# Antibody mutations against large ribosomal subunit protein eL22

The target, eL22 from Bilateria: MRFFSSSFLPKLSAMAPIKKQVTKGGKKKKQVLKFTLDCTHPVEDGIMDAANFEQFLQERIKVNGKAGNLGGGVVSIERSKSKITVTSEVPFSKRYLKYLTKKYLKKNNLRDWLRVVANTKESYELRYFQINQDEEEEDED

The starting antibody Fv, numbered sequentially along its heavy (HC) and light (LC) chains: VH: QVQLQQPGAELVKPGASVKLSCKASGYTKGVPQTNWVKQRPGQGLEWIGNIAHHNGKIHYNEKFKNKATLTVDTSSSTAYMQLSSLTSDDSAVYYCANITTGNNYWGQGTLVTVSA VL: DIVMTQAAPSVPVTPGESVSISCRSSKSLLSSDGHNRLYWFLQRPGQSPQLLIYRASTRASGVPDRFSGSGSGTAFTLRISRVEAEDVGVYYCLQNLENPWTFGAGTKLELK

Here is the predicted structure of the unmutated complex.
């Protein structure tokens, strides 16, 4: 099923991962997608502000090409301390969250020290990388 | 290889101030955070505070908030700690260190001697 | 403040033997992501501290496998198997879960 694939097409753009809306003509029940962004280490070290990152996601996540309203509630964002969970009732890409997270890190001058690492199929963790490590799959520019 | 460079020694008089430097070399992007640590001769380690380089945010150990002032110059990747109103109790080695997951580097320390 | 206690101020050892150094915290160091925010450092005579272990049990790059960390919550152990002469020095635990960050008082490893 292409809506649950990590290969949700590498044509990911700077906007939303899915420009086309999934029409509701299907007879199957909706699937709820849930992804976690774990920011514990940089937040506890005082490098990153979890509430600020949560707000960034609320403002930047696009649904049907429109940002700022989370599709009228079809996407929700919850923060428990330094973990942010994004829940979606519509098709939503894990890689889109990686993209937005990288944009946040760049905006806040953190790209040089933090990378976005997949630790499960449904989560990312922010890790410091060793100085002189290669940055694999960190930059899409 | 990354090194945090500190001057080796500072001799200062009681009541004066001293500004200690900590410069990242061998990595042009510097370090994300500098921690400052005090060690009196023959004694253990005591955390003074830290400063995040990207936004200048500081956390002080309350014990040192009226003694130490932390700053950073991002253009030179140099962190500074000013110690004010020096007394003999301030005589110690002062380390700078990056203490974050995956990046843990220490300077060689600056020996501050407060003597008339 | 989280108090870090290293009950033994020194531990004598014969080269080739194994030793354990303990560290206790006044509060659990387990963060919400399931990792303990506990570091072990070695300070050799005349040198700056060197990282051995982070997250309670993960060896830093370049640290020999004779060093291992264990424990969770409030009780932690650094084990050194087959101690070598270069292992002498003072071992510190550090918590960075909460400000202020706090070290244990140190445990000196001495050859007997």
């Amino acid at each position: 099923m292409r809506f649950f694939s990590s290969s949700f097409l590498p044509k990911l753009s700077a906007m939303a991962p899915i420009k086309k809306q999934v029409t509701k003509g299907g007879k199957k029940k909706k699937q709820v997608l849930k992804f976690t962004l774990d920011c514990t280490h940089p937040v506890e070290d005082g490098i990153m502000d979890a509430a600020n990152f949560e707000q960034f996601l609320q403002e930047r996540i696009k649904v049907n090409g429109k940002a700022g309203n989370l599709g009228g509630g079809v996407v929700s964002i919850e923060r428990s301390k330094s973990k942010i969970t994004v829940t979606s009732e519509v098709p939503f890409s894990k890689r889109y969250l990686k993209y937005l997270t990288k944009k946040y890190l760049k905006k806040n001058n953190l790209r040089d020290w933090l990378r976005v690492v997949a630790n499960t199929k449904e989560s990312y963790e922010l890790r410091y990388f060793q100085i002189n490590q290669d940055e694999e799959e960190e930059d899409e520019d | 290889q990354v090194q945090l460079q500190q001057p080796g020694a500072e001799l200062v008089k009681p009541g004066a101030s001293v500004k200690l430097s900590c410069k990242a070399s061998g990595y042009t992007k510097g370090v994300p955070q500098t921690n400052w640590v005090k060690q009196r001769p023959g004694q253990g380690l005591e955390w003074i505070g830290n400063i995040a380089h990207h936004n200048g945010k500081i956390h002080y150990n309350e014990k040192f908030k009226n003694k130490a002032t932390l700053t950073v110059d991002t253009s030179s990747s140099t962190a500074y700690m000013q110690l004010s109103s020096l007394t003999s109790d301030d005589s110690a080695v002062y380390y700078c260190a990056n203490i974050t997951t995956g990046n843990n580097y220490w300077g060689q320390g600056t020996l501050v001697t407060v003597s008339a | 403040d989280i108090v870090m206690t290293q009950a033994a101020p020194s531990v004598p050892v014969t080269p080739g033997e194994s030793v354990s150094i303990s560290c206790r915290s006044s509060k659990s160091l387990l963060s919400s992501d399931g990792h303990n925010r506990l570091y072990w450092f070695l300070q050799r005579p005349g040198q700056s501290p060197q990282l051995l272990i982070y997250r309670a049990s993960t060896r830093a790059s370049g640290v020999p496998d004779r060093f291992s960390g264990s424990g969770s919550g409030t009780a932690f152990t650094l084990r050194i198997s087959r101690v070598e002469a270069e292992d002498v020095g003072v071992y510190y635990c550090l918590q960075n879960l909460e400000n202020p960050w706090t070290f244990g008082a140190g445990t000196k490893l001495e050859l007997k």

All structures here are computed, and each mutation's effect is inferred from those predictions rather than measured.

Mutant 1. From what the model says, HC His54Tyr likely diminishes binding. In CDR-H2, the histidine hydrogen-bonds to the backbone of target Ile47 and rests against Ile47, Asn109, Leu110 and Trp113. The mutant has no reliable pose. Tyrosine is longer and lacks ring nitrogens, so it may fit neither the space nor the hydrogen bond.

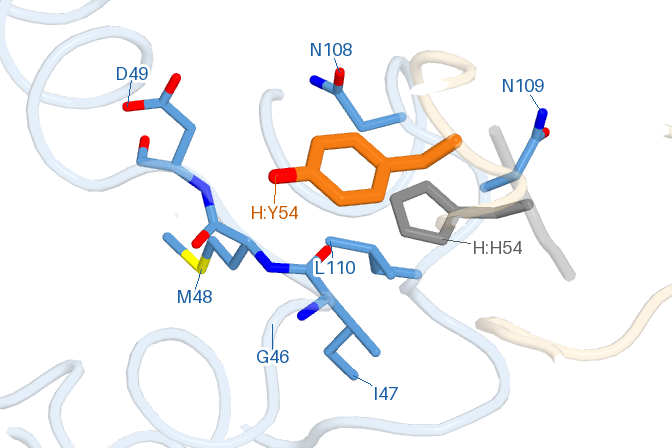
HC His54Tyr near target Ile47, Asn109 and Leu110, with the old side chain gray, the new one orange and target residues blue. Dashes in these pictures mark polar contacts in a single prediction; the description keeps to bonds found in a majority of the models.

Mutant 2. With HC Gly30Pro/HC Thr101Ser/LC Asp33Pro, the modelled binder may well hold the target less avidly. HC Gly30 (CDR-H1) makes a backbone hydrogen bond to target Trp113, HC Thr101 (CDR-H3) hydrogen-bonds to target His41, and LC Asp33 (CDR-L1) has no steady partner. The prolines could distort their loops, but the pose is uncertain and no single mutation can be blamed.

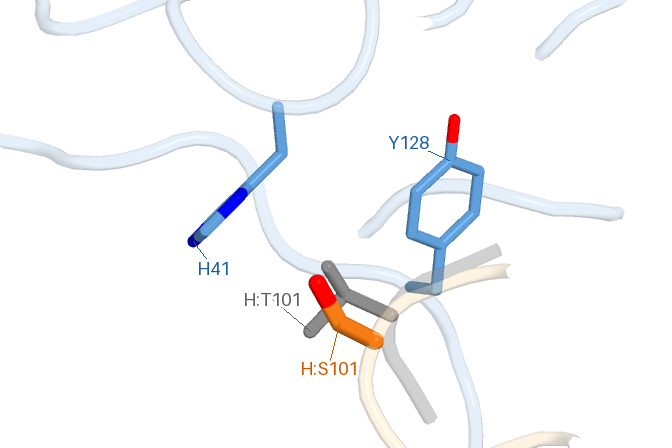
HC Thr101Ser beside target His41 and Tyr128.

Mutant 3. HC Thr101Pro merits a look because it is predicted to impair binding. No dependable pose emerges. Proline removes both the hydroxyl and the backbone amide hydrogen, presumably a poor exchange beside polar target His41.

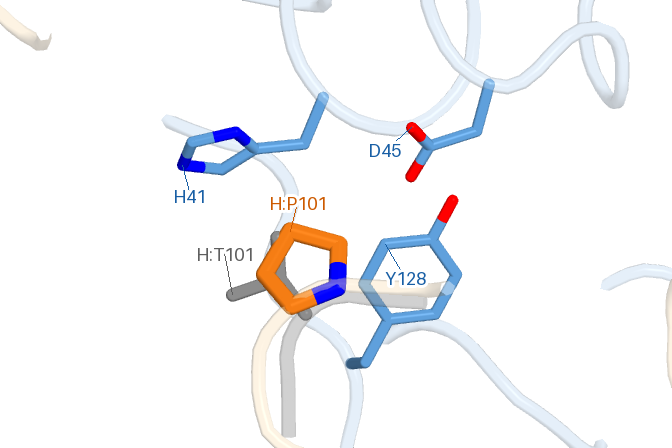
HC Thr101Pro with target His41, Asp45 and Tyr128.

Mutant 4. LC Arg37Lys probably leaves the modelled binder holding about as tightly. Both side chains reach from CDR-L1 to lie against target Glu44 and form a salt bridge, suggesting that either positive group serves. The starting design remains the running best.

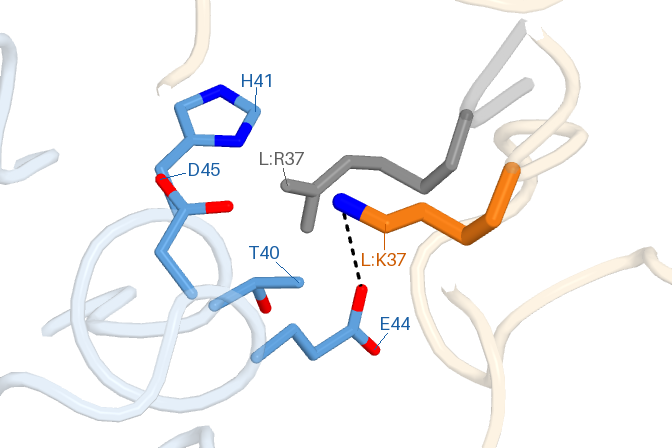
LC Arg37Lys with target His41, Glu44 and Asp45.

Mutant 5. For HC Thr100Phe, the predicted effect on binding is unfavorable. This CDR-H3 threonine nestles against target Asp45 and Tyr128, whereas the mutant cannot be placed with confidence. There may be too little room for a ring.

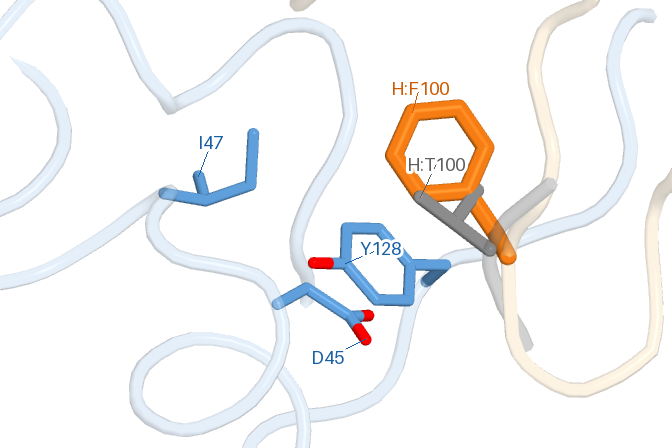
HC Thr100Phe laid onto the earlier design's pose, near target Asp45, Ile47 and Tyr128.

Mutant 6. By the model's account, HC Thr100His/HC Gly102Tyr/LC Arg37Gln likely weakens binding. It again puts a ring at HC 100, enlarges a CDR-H3 glycine with no steady contact, and removes a charge that pairs with target Glu44. Any of these could matter, and no trustworthy pose distinguishes them.

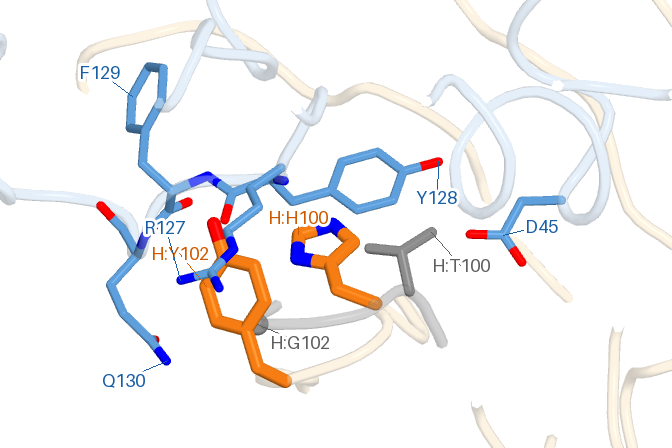
HC Thr100His/HC Gly102Tyr laid onto the earlier design's pose, near target Asp45, Tyr128 and Gln130.

Mutant 7. With HC Pro32Phe, the binder is expected to bind much as before. The new CDR-H1 ring keeps proline's contacts with target Ile47 and Trp113 and adds Tyr128. HC Tyr27 and HC Lys29 also reach target Phe129, and the former meets Gln130. The added contact brings no evident benefit, so proline stays.

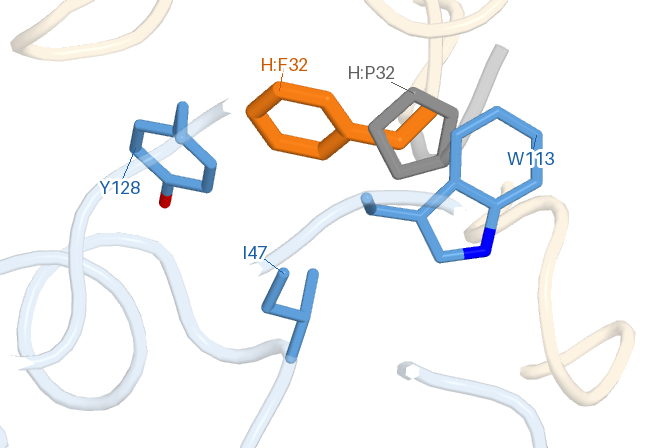
HC Pro32Phe among target Ile47, Trp113 and Tyr128.

Mutant 8. HC Tyr27Arg deserves attention because it is predicted to improve binding. The CDR-H1 tyrosine leans on target Ile131, while arginine only grazes target Asp134. A positive charge may suit the target's acidic tail, but so faint a contact hardly explains the gain. This mutant becomes the running best.

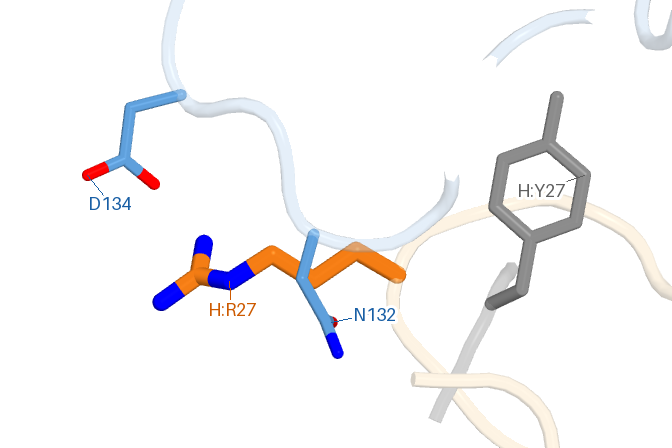
HC Tyr27Arg near target Asn132 and Asp134, with the earlier binder laid onto the mutant's pose.

Mutant 9. HC Lys29Arg probably leaves predicted affinity about where it was. Arginine keeps this CDR-H1 position's charge and its contact with target Asp112, and additionally touches Phe129. The two basic residues appear interchangeable, and lysine is retained.

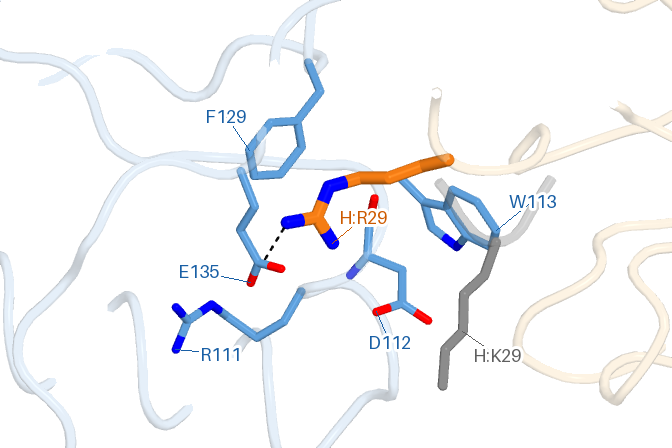
HC Lys29Arg with target Asp112, Trp113 and Phe129.

Mutant 10. The computed verdict on HC His54Phe/HC Thr101Ser/HC Gly102Arg is strongly unfavorable, and the pose is unreliable. Phenylalanine cannot make the histidine's hydrogen bond to target Ile47. Serine trims a threonine that, in the running best, hydrogen-bonds to target His41 and Asp45 and lies against Glu44. Arginine adds bulk where glycine just brushes target Tyr128 and Gln130. Their separate costs are unknown.

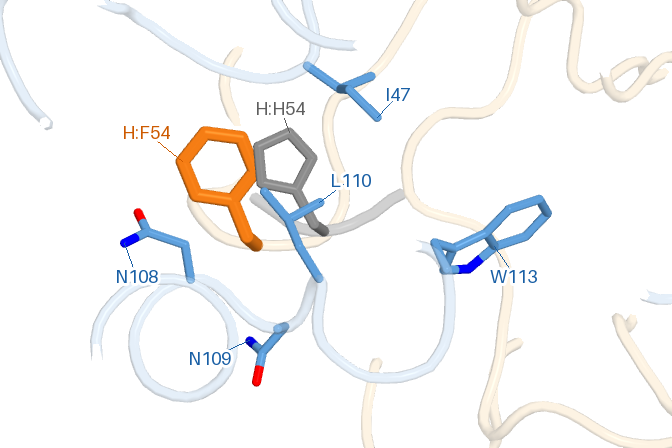
HC His54Phe with target Ile47, Asn109, Leu110 and Trp113.

Mutant 11. The model suggests that LC Arg55Gln diminishes binding. In the running best, this CDR-L2 arginine forms a salt bridge with target Glu44, but glutamine finds no lasting partner. HC Gly30 loses its hydrogen bond to target Trp113, and HC Thr101 loses its bond to His41 and its packing with Glu44. The missing charge is a plausible cause.

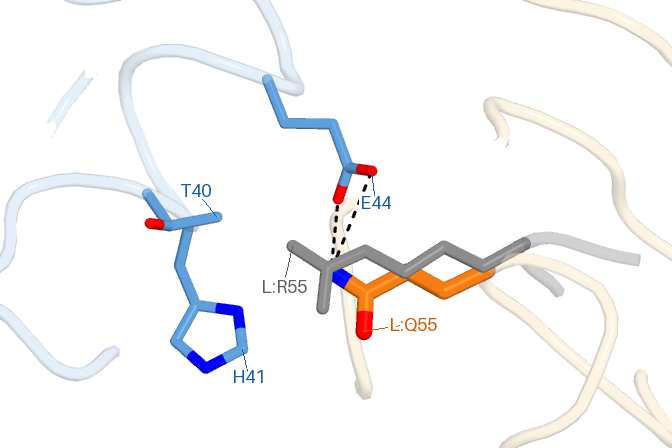
LC Arg55Gln near target Thr40, His41 and Glu44.

Mutant 12. With LC Arg55Tyr, the modelled binder may well bind less avidly. Tyrosine touches target His41 and hydrogen-bonds to Glu44, but HC Thr101 loses the same contacts as before, and LC Asp33 now sits near the like charge of target Glu44. Both neutral replacements suggest that the salt bridge matters, so arginine stays.

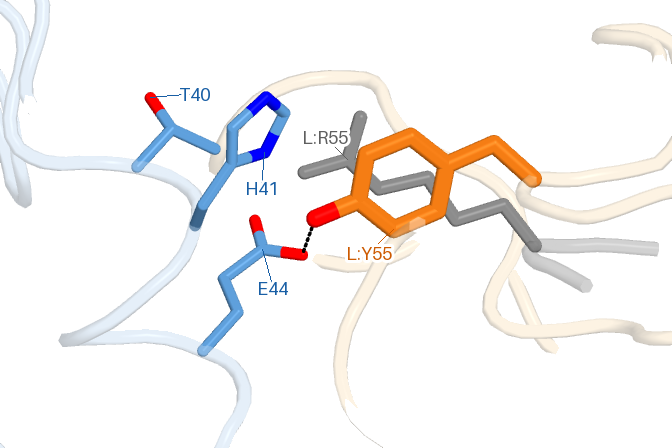
LC Arg55Tyr near target Thr40, His41 and Glu44.

Mutant 13. HC Gly30Ser/LC Ser31Asn/LC Asp33Asn is worth examining because it improves predicted binding. HC Ser30 rests on target Trp113, replacing glycine's backbone bond. In CDR-L1, position 31 goes from no steady contact to a hydrogen bond with target Glu44. LC Asn33 still bonds to target Ser82, as the aspartate did, and adds Glu44. LC His35 also bonds to Glu44, and LC Arg37 gains a salt bridge with target Asp45. HC Lys29 leaves target Asp112, and HC Thr101 gives up its His41 bond and Glu44 packing. More donors and less negative charge around Glu44 may explain the gain, though no mutation is isolated. All three enter the running best.

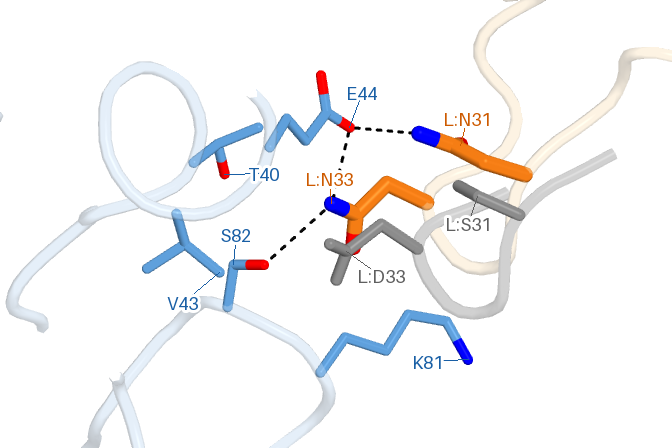
LC Ser31Asn/LC Asp33Asn with target Glu44, Lys81 and Ser82.

Mutant 14. LC Asn33Trp probably leaves the modelled binder holding less tightly. Tryptophan spreads across target Val43, Glu44, Lys81 and Ser82 but forfeits asparagine's hydrogen bonds to Glu44 and Ser82. LC Arg37 gains packing with target Glu44, while HC Gln33 loses its bond to the backbone of target Asp45. This polar site seems to prefer hydrogen bonds to bulk, and asparagine is kept.

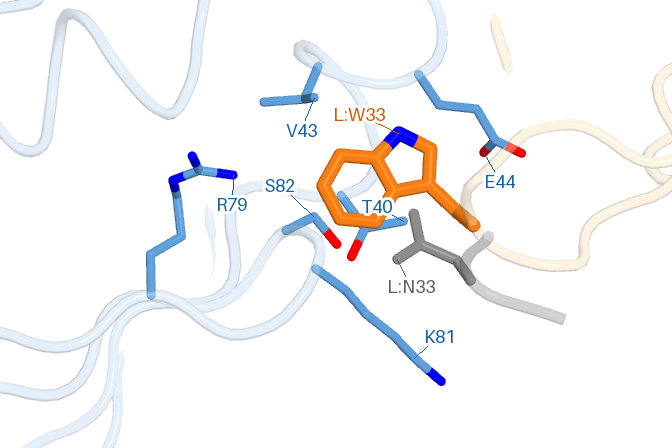
LC Asn33Trp with target Val43, Glu44, Lys81 and Ser82.

Mutant 15. For HC Ala52Phe, the predicted effect on binding is favorable. The CDR-H2 alanine has no steady contact, whereas phenylalanine covers target Gly46 and Ile47. HC Ser30 gains a hydrogen bond to target Trp113 and HC His53 settles against it, although HC Gln33 again loses its bond to target Asp45. The ring probably fills unused space over a nonpolar surface, and it is carried forward.

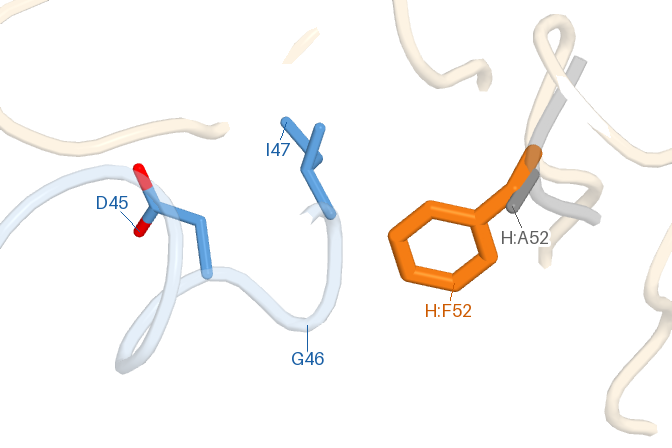
HC Ala52Phe with target Asp45, Gly46 and Ile47.

The best design overall carries HC Tyr27Arg/Gly30Ser/Ala52Phe and LC Ser31Asn/Asp33Asn. It has a confidently modelled interface and is predicted to bind far better than the starting design.

Its sequence: VH: QVQLQQPGAELVKPGASVKLSCKASGRTKSVPQTNWVKQRPGQGLEWIGNIFHHNGKIHYNEKFKNKATLTVDTSSSTAYMQLSSLTSDDSAVYYCANITTGNNYWGQGTLVTVSA VL: DIVMTQAAPSVPVTPGESVSISCRSSKSLLNSNGHNRLYWFLQRPGQSPQLLIYRASTRASGVPDRFSGSGSGTAFTLRISRVEAEDVGVYYCLQNLENPWTFGAGTKLELK

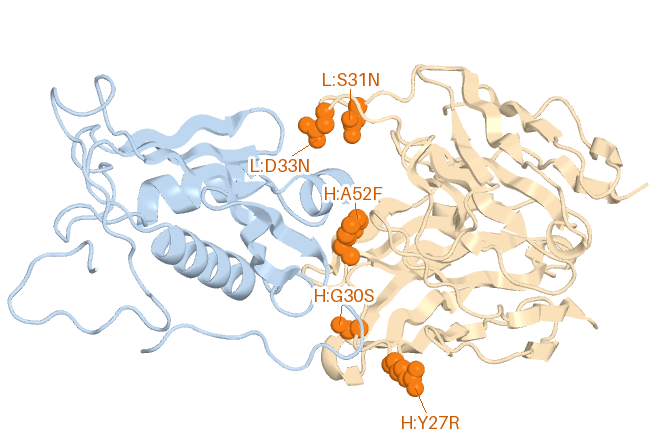
The final complex, with the target pale blue, the binder pale orange and side chains that differ from the start as orange spheres.

At the target's helical Glu44 and Asp45, the predictions favor positive charges and hydrogen-bond donors: arginine at LC 55, arginine or lysine at LC 37, and asparagines at LC 31 and 33 alongside LC His35. Small threonines at HC 100 and 101 cover target Asp45, Tyr128 and His41.

At the target loops bearing Gly46, Ile47 and Trp113, they favor close packing from proline or phenylalanine at HC 32, phenylalanine at HC 52 and histidine at HC 54, which also bonds to the target backbone. Serine suits HC 30, though it is tested only in combination. Arginine is preferred at HC 27, where it finally lies against target Ile131 and Asn132.

The predictions argue against neutralizing LC 55, placing proline at HC 101, or putting larger rings at HC 54, HC 100 or LC 33. Added bulk appears useful where it reaches uncovered nonpolar surface, and costly where it replaces a snug or hydrogen-bonded side chain.